The target was an Fe/B12 periplasmic-binding domain-containing protein from an unclassified Streptococcus, possibly a single domain of it.

Target sequence: MDAREAVFAENVKAKFGNQKLMYLRVTDNDIRYYAYGHFGYLYDTYHFNRAETFNPDDMFQVIDPDKLKDINPDLLIVQADSQELLENKLKNNPVWSSLKAVQNNKVIYADYSTYMLGFGIISQEAIMKQISDEWGLN

Starting antibody Fv, numbered sequentially along each chain: VH: QVQLQESGPGLVKPSETLSLTCAVSGYSISSGFFWGWIRQPPGKGLEWIGSINQIGRTYYNPSLKSRVTISVDTSKNQFSLKLSSVTAADTAVYYCAGITEIDDIFDNWGQGTLVTVSS VL: QSVLTQPPSVSAAPGQKVTISCSGSSSNIGRYPVSWYQQLPGTAPKRLIYDSNKRASGIPDRFSGSKSGTSATLGITGLQTGDEADYYCGTWGRGITIVFGGGTKLEIK

Predicted starting complex, target first:
């Protein structure tokens, strides 16, 4: 394991403990939750906890606002295909303001090419830096 | 611009191993989500053979799984197909293809190469 | 047999409209985005539609896609003789497999 990732993962454990993370993509068709496969690194390498589980062989799970409200994650990383979609499909829904992550200012808005396309050292460094800066792991 | 090109022998004898390489240019193979092989027998439809993701995990068509190996060589920006114990039924145009955006299937295809299995 | 079911052929006159259906199940189309490919004679498949309803770069707006339940539809309006081709739907299947329809031949008469 890269020494930088190991230090980051220890900081995540120390700061967030049992708190639960969701990574969401907002498309014009739906809201998608990712927990396995490509995004496994958030949990298996960075040591965040999954807020919801599903079949690890599935690419993602579609999440509607009622399900999101029931899960009520502590931490959110959100990637929207456009600012308009973010507003119309997620932030304008009354469920949004009721979420713990929103009320506690624990929402990161992710860049698609960094989070979804990047497995390289540069992308992983950028992800760890953003999480550290925004959620206070420095 | 992503470009894919298949290469390998166009004629393979029965019982031998079909071996193809796909060269990727204009794009780093390590930046893609999946790289895969699809074949099309003459006059028939598309059949997915298998794929390999960016961490080296392979997924194979269950009907071919016992005979298929897909691998990647990031230093050459290439990936490959081996299909063992071929018969005349394996005669087809073989395409390599890439998935460069998450959640969708193949977005970039090679030109295809005909492989004939004949004695 | 293909996992996704398409009609073997459809036909229409130039300038008209056609739809091509693709039937699957809850483990493929019902769960995942659908892509559509055009295969002109003697060429490799070219992606027309991704994410069920989005056009790939350079594809004219007379091509459209939709999905409802476990079925997907490709629509083509303003038919031109150059649209005569085979059309395939495809998506993810169980266990991160990839499945295609059997193909639909579009004839322009």
């Amino acid at each position: 394991m890269d020494a930088r990732e190991a230090v980051f993962a220890e900081n995540v454990k120390a700061k967030f403990g049992n708190q639960k993370l969701m990574y969401l993509r907002v498309t014009d068709n739906d809201i998608r939750y990712y927990a396995y496969g490509h995004f496994g690194y958030l949990y298996d390498t960075y040591h965040f906890n999954r807020a919801e589980t599903f079949n690890p062989d599935d690419m993602f799970q579609v999440i509607d606002p009622d399900k999101l409200k029931d899960i009520n994650p502590d931490l959110l990383i959100v990637q929207a295909d456009s600012q308009e979609l973010l507003e119309n499909k997620l932030k304008n829904n009354p469920v949004w303001s009721s979420l713990k992550a929103v009320q506690n200012n624990k929402v990161i808005y992710a860049d698609y090419s960094t989070y979804m396309l990047g497995f390289g050292i540069i992308s992983q460094e950028a992800i760890m830096k953003q999480i550290s800066d925004e959620w206070g792991l420095n | 611009q992503v470009q894919l090109q298949e290469s390998g022998p166009g004629l393979v004898k029965p019982s031998e191993t079909l071996s193809l390489t796909c060269a990727v240019s204009g794009y780093s193979i390590s930046s893609g989500f999946f790289w895969g092989w699809i074949r099309q027998p003459p006059g028939k439809g598309l059949e997915w053979i298998g794929s390999i993701n960016q961490i080296g995990r392979t997924y194979y068509n269950p009907s071919l799984k016992s005979r298929v190996t897909i691998s990647v060589d990031t230093s050459k920006n290439q990936f490959s197909l081996k299909l063992s114990s071929v018969t005349a039924a394996d005669t087809a145009v073989y395409y390599c293809a890439g998935i460069t955006e998450i959640d969708d299937i193949f977005d970039n295809w090679g030109q295809g190469t005909l492989v004939t299995v004949s004695s | 047999q293909s996992v996704l079911t398409q009609p073997p052929s459809v036909s229409a006159a130039p300038g008209q409209k056609v739809t091509i259906s693709c039937s699957g199940s809850s483990s493929n189309i019902g769960r995942y985005p659908v892509s559509w490919y055009q295969q002109l004679p003697g060429t490799a498949p070219k992606r027309l539609i991704y994410d069920s309803n989005k056009r790939a770069s350079g594809i004219p707006d007379r091509f459209s896609g939709s999905k409802s339940g476990t079925s997907a539809t490709l629509g083509i309006t303003g038919l031109q003789t150059g649209d005569e081709a085979d059309y395939y739907c495809g998506t993810w299947g169980r266990g991160i497999t990839i499945v295609f329809g059997g193909g639909t031949k579009l004839e322009i008469k």

All the structures and effects here came from computation, and none was measured in an experiment.

## Trial 1

In the variant with heavy-chain F33Y and light-chain Y32N, the predicted hold on the target was far weaker. Heavy-chain Phe33 had rested against target His38, Met116 and Leu117. Light-chain Tyr32 had lain against target Met59 and Phe60, hydrogen bonding to Asp58 and the Met59 backbone. The variant could not be placed reliably, so we could not tell whether the added hydroxyl or the lost ring was responsible.

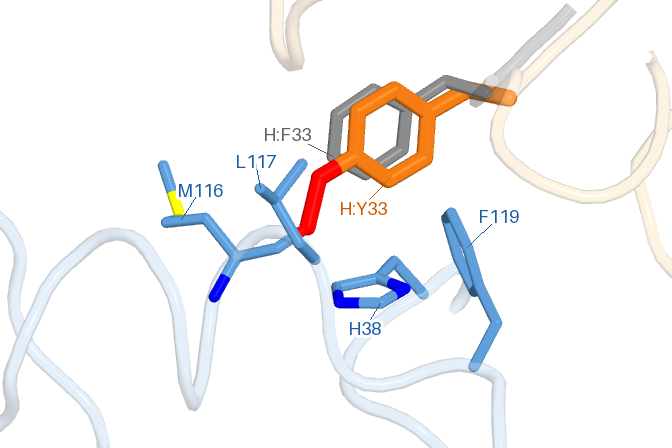
Heavy-chain F33Y near target His38, Met116, Leu117 and Phe119, with the old side chain gray, the new one orange and target residues blue. The close-ups each come from a single predicted structure, whose polar contacts are dashed; the text follows the consensus of the predictions, so the two can differ.

## Trial 2

For heavy-chain T100L with light-chain Y32L, the predicted binding verdict was worse. Thr100, in CDR-H3, had only grazed target Leu117. Leucine at light-chain 32 remained hydrophobic but lacked tyrosine's ring and hydroxyl. With no dependable pose again, suspicion fell on losing Tyr32, though neither trial had changed it alone.

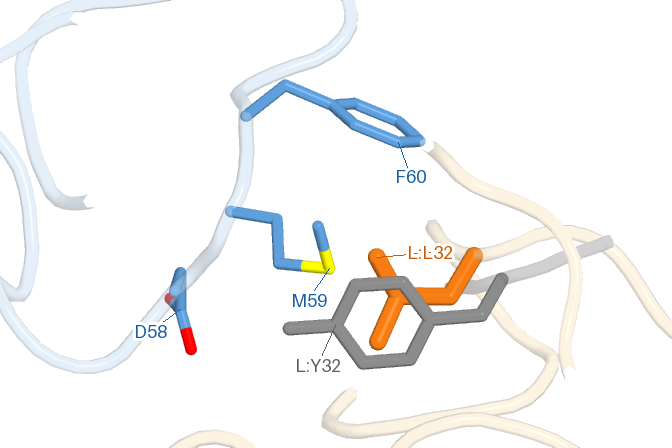
Light-chain Y32L near target Asp58, Met59 and Phe60.

## Trial 3

Heavy-chain G32A, F33Y, I102P and D104N together yielded a far tighter predicted binder, which became the current lead. Tyr33 kept the contact with target His38, reached Phe119 and hydrogen bonded to the Met116 backbone. Where Ile102 had met target His38 and Met116, Pro102 met Tyr112 and Met116. Ala32 brushed target Phe119, and position 104 still made no lasting contact.

The new hydrogen bond and a stiffer CDR-H3 were plausible contributors, but no single mutation could take the credit. Tyr33 was evidently tolerable here, which pointed further toward Y32N as the problem in the first trial.

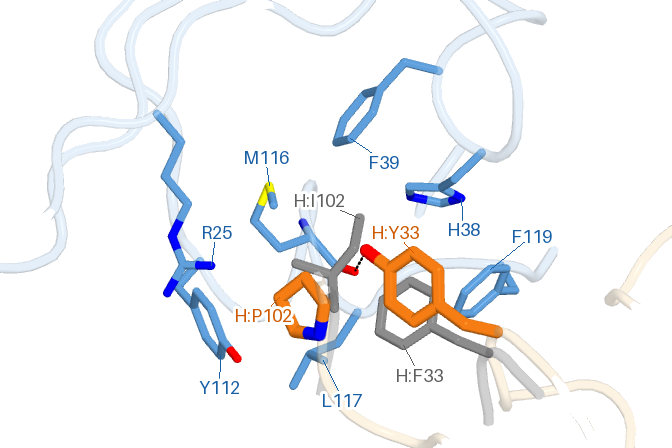
Heavy-chain I102P and F33Y near target Arg25, His38, Phe39, Tyr112, Met116, Leu117 and Phe119.

## Trial 4

With light-chain P33V, the modelled grip was much weaker. Pro33, in CDR-L1, had sat against target Phe60, and the valine variant had no trustworthy pose. Valine is similarly small and nonpolar, so proline's particular shape or its restraint of the backbone probably mattered.

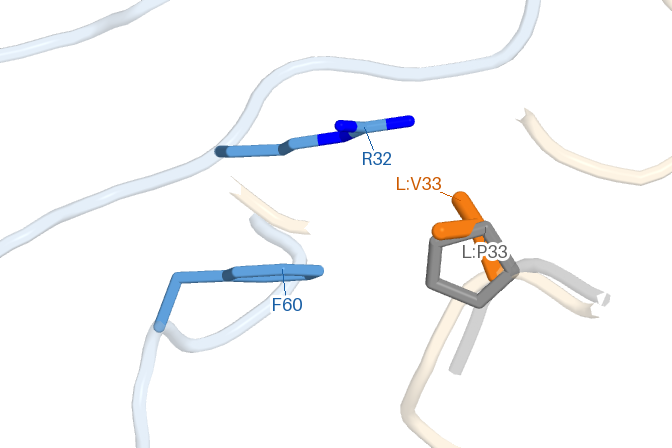
Light-chain P33V near target Arg32 and Phe60.

## Trial 5

The computed verdict on heavy-chain I105P with light-chain I96L was improved binding, and both were carried forward. In CDR-L3, Leu96 kept isoleucine's contacts with target Asp57 and Met59 and added Asp58. Heavy-chain position 105 had no consistent contact before or after, so any effect there was presumably through loop shape.

Elsewhere, heavy-chain Ser31 gained contact with target Gly118 and a hydrogen bond to the Phe119 backbone, while heavy-chain Gln54 bonded to target His38. Heavy-chain Tyr33 left target Phe119, and light-chain Tyr32 and Asp51 lost hydrogen bonds to target Asp58 and Asn29, respectively. The two mutations' shares could not be separated.

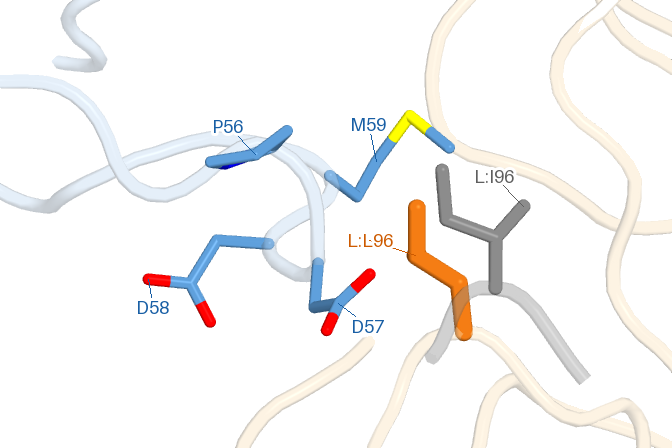
Light-chain I96L near target Pro56, Asp57, Asp58 and Met59.

## Trial 6

Light-chain D51S, applied to the current lead, gave a far looser predicted binder. Asp51, in CDR-L2, had only skimmed target Arg25, and serine made no persistent contact. Heavy-chain Ser31 also lost its links to target Gly118 and Phe119, and heavy-chain Ile55 left target Tyr36. The small local change hardly explained the drop, though a negative charge near the target's arginines may have helped at a distance.

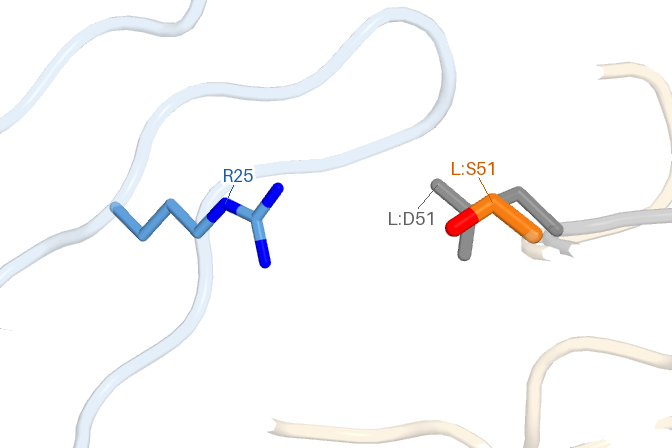
Light-chain D51S near target Arg25.

## Trial 7

In the heavy-chain D103L variant, the expected hold was far weaker. Asp103, in CDR-H3, had formed salt bridges with target Arg25 and Arg32, hydrogen bonded to Tyr34 and nestled against Tyr34 and Phe60. The variant found no convincing placement, probably because leucine offered those strand residues neither charge nor hydrogen bonds.

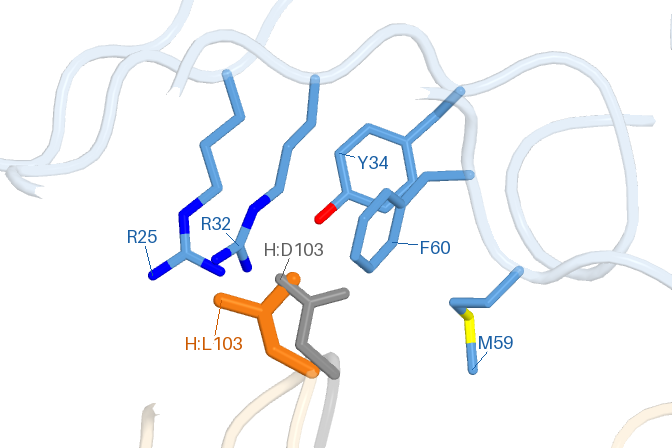
Heavy-chain D103L near target Arg25, Arg32, Tyr34, Met59 and Phe60.

## Trial 8

For heavy-chain S31A with light-chain P33A, predicted binding worsened sharply. Ser31 had touched target Gly118 and Phe119 and bonded to the latter's backbone, while Pro33 had met target Phe60. The new pose was uncertain. Losing proline might have sufficed, given the valine result, but the missing serine hydroxyl could also have contributed.

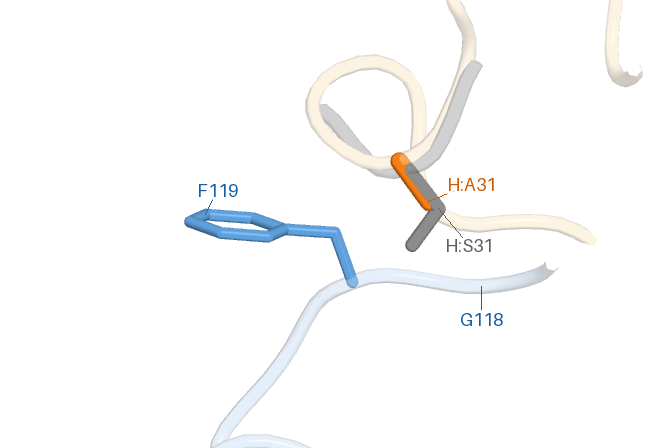
Heavy-chain S31A near target Gly118 and Phe119, with the variant laid onto the earlier design's pose.

## Trial 9

Heavy-chain Y33G and D103S produced a much looser binder in the model. Glycine removed the ring that had met target His38 and Met116, while serine removed the charge paired with target Arg25 and Arg32. No reliable pose emerged, and either loss could have been the cause.

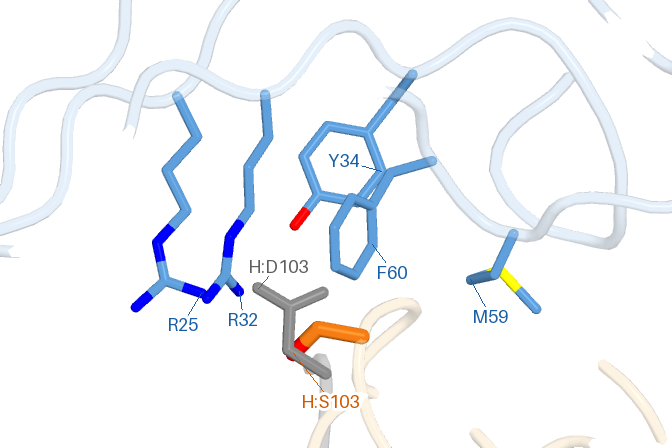
Heavy-chain D103S near target Arg25, Arg32, Tyr34, Met59 and Phe60.

## Trial 10

With heavy-chain Y59F and light-chain R31Y, the predicted hold was far weaker. Phe59 lacked the hydroxyl that had bonded to the backbone of target Pro56. Light-chain Tyr31 gave up arginine's salt bridge with target Asp58, instead touching Val62 and bonding to the Phe60 and Val62 backbones.

Light-chain Asp51 also came near the like-charged target Asp81, and heavy-chain Ser31 and Gln54 lost their hydrogen bonds, although heavy-chain Tyr33 regained target Phe119. The new contacts apparently could not make up for these costs.

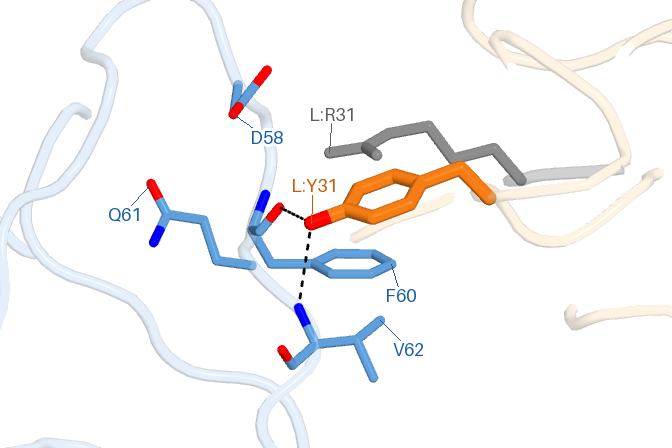
Light-chain R31Y near target Asp58, Phe60, Gln61 and Val62.

## Trial 11

The modelled verdict on heavy-chain Y33V, R57A and Y59F with light-chain Y32I was much poorer binding. Val33 only grazed target His38 and Leu117. Ala57 lost arginine's salt bridge with target Asp57 and its contacts with Tyr36 and Pro56, and Phe59 again lost the Pro56 bond. Light-chain Ile32 merely brushed target Phe60, where tyrosine had covered Met59 too.

The pose shifted, and light-chain Asp51 and Asn53 gained hydrogen bonds to target Asn29. These apparently did not offset the widespread losses, and no one mutation could be blamed.

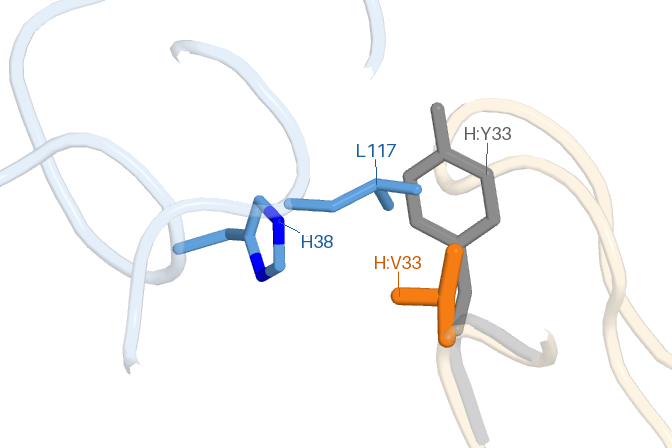
Heavy-chain Y33V near target His38 and Leu117, with the old binder laid onto the new pose.

## Trial 12

Light-chain G95H yielded a looser predicted binder. Both glycine and histidine made only glancing contact with target Asp57, so the local contacts did not explain it. Heavy-chain Gln54 lost its bond to target His38, and heavy-chain Ile55 left target Gly37. Perhaps CDR-L3 needed glycine's backbone freedom.

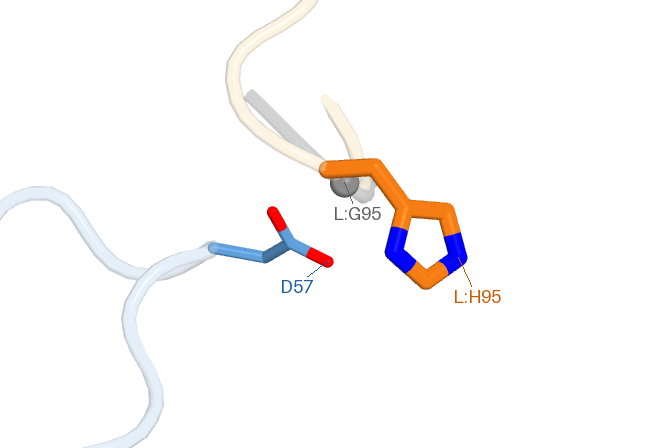
Light-chain G95H near target Asp57.

## Trial 13

In the heavy-chain Y33N variant, the computed hold was much weaker. Asn33 touched and hydrogen bonded to target His38, but lost both the contact with Met116 and the bond to its backbone. Neighbouring heavy-chain Ser31, Gln54 and Ile55 shed contacts too, despite new light-chain hydrogen bonds. This single mutation suggested that the site needed a ring's reach and surface, consistent with the glycine and valine variants.

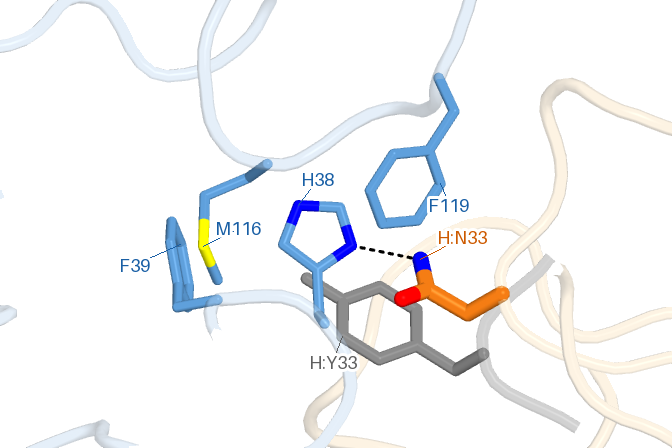
Heavy-chain Y33N near target His38, Phe39, Met116 and Phe119.

## Trial 14

For heavy-chain Q54N, the predicted verdict was improved binding, and it became the current lead. Gln54, in CDR-H2, had touched target His38 and Phe119 and hydrogen bonded to His38. Asparagine, one methylene shorter, bonded to the His38 backbone and lay against Gly37 and Phe119.

Heavy-chain Tyr33 regained target Phe119, while heavy-chain Ser31 lost its Gly118 contact and its bond to the Phe119 backbone. The shorter amide probably fitted this target loop more snugly, and the serine's bond appeared dispensable.

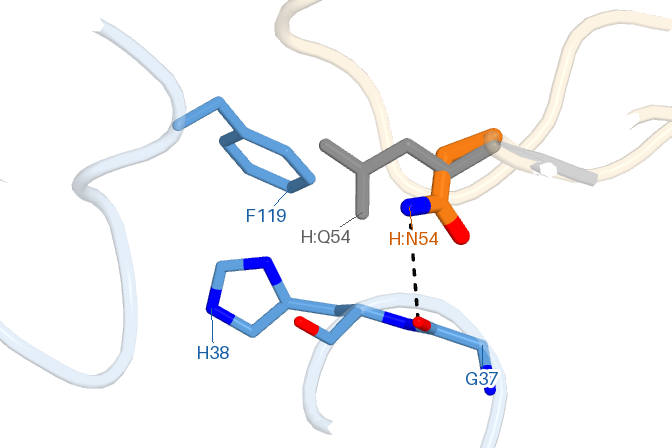
Heavy-chain Q54N near target Gly37, His38 and Phe119.

## Trial 15

Heavy-chain S31M, A32F, N54L and Y59H together gave a far looser predicted binder. Ser31 and Ala32 had been small residues beside target Phe119, while Asn54 and Tyr59 had bonded to the backbones of target His38 and Pro56. The variant could not be positioned with confidence. Crowding near Phe119 and lost hydrogen bonds were both plausible causes.

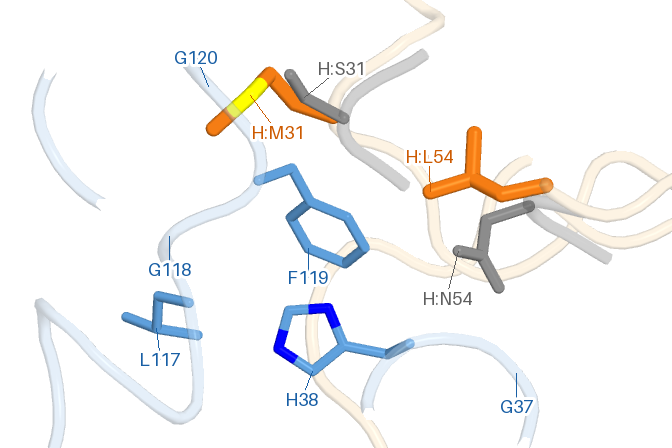
Heavy-chain N54L and S31M near target Gly37, His38, Leu117, Gly118, Phe119 and Gly120, with the variant laid onto the earlier design's pose.

## Trial 16

With heavy-chain D103N, the predicted hold was far weaker. Asparagine kept aspartate's size and could still hydrogen bond, yet no dependable pose remained. Alongside the leucine and serine variants, this strongly suggested that target Arg25 and Arg32 called for the negative charge itself.

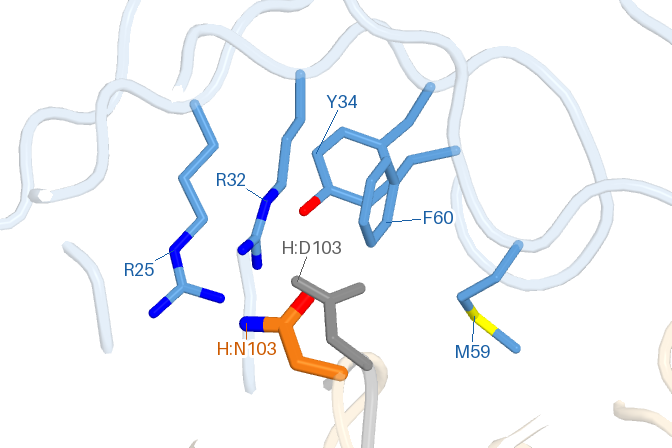
Heavy-chain D103N near target Arg25, Arg32, Tyr34, Met59 and Phe60, with the variant laid onto the earlier design's pose.

## What the predictions favored

The best design came from trial 14 and carried heavy-chain G32A, F33Y, Q54N, I102P, D104N and I105P with light-chain I96L. Its interface was modelled confidently, and it was predicted to bind far better than the starting antibody.

Final sequence: VH: QVQLQESGPGLVKPSETLSLTCAVSGYSISSAYFWGWIRQPPGKGLEWIGSINNIGRTYYNPSLKSRVTISVDTSKNQFSLKLSSVTAADTAVYYCAGITEPDNPFDNWGQGTLVTVSS VL: QSVLTQPPSVSAAPGQKVTISCSGSSSNIGRYPVSWYQQLPGTAPKRLIYDSNKRASGIPDRFSGSKSGTSATLGITGLQTGDEADYYCGTWGRGLTIVFGGGTKLEIK

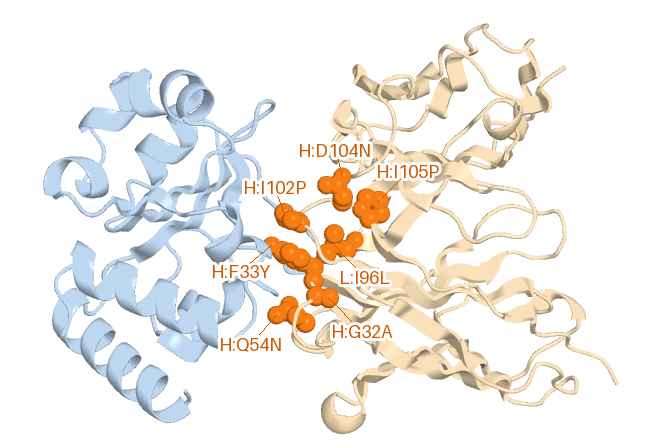
The whole final complex, with the target pale blue, the binder pale orange and side chains that differ from the start as orange spheres.

The predictions favored a negative charge at heavy-chain 103, facing target Arg25, Arg32 and Tyr34. Around target His38, Met116 and Phe119, they favored an aromatic ring at heavy-chain 33 and a short amide at heavy-chain 54, with Tyr33 and Asn54 both bonding to the target backbone. Heavy-chain Pro102 suited target Tyr112 and Met116, though it was never tested alone.

Along the target loop from Pro56 to Phe60, light-chain Pro33 had the clearest support. Combined mutations also favored light-chain Tyr32 and Leu96 against the loop's nonpolar surface, heavy-chain Arg57 and light-chain Arg31 opposite its aspartates, and the heavy-chain Tyr59 hydroxyl at its backbone.

The predictions argued against neutralizing heavy-chain Asp103, trading the interface tyrosines for smaller side chains, or replacing light-chain Pro33. They also favored keeping light-chain Asp51 and Gly95, even though both made little direct contact.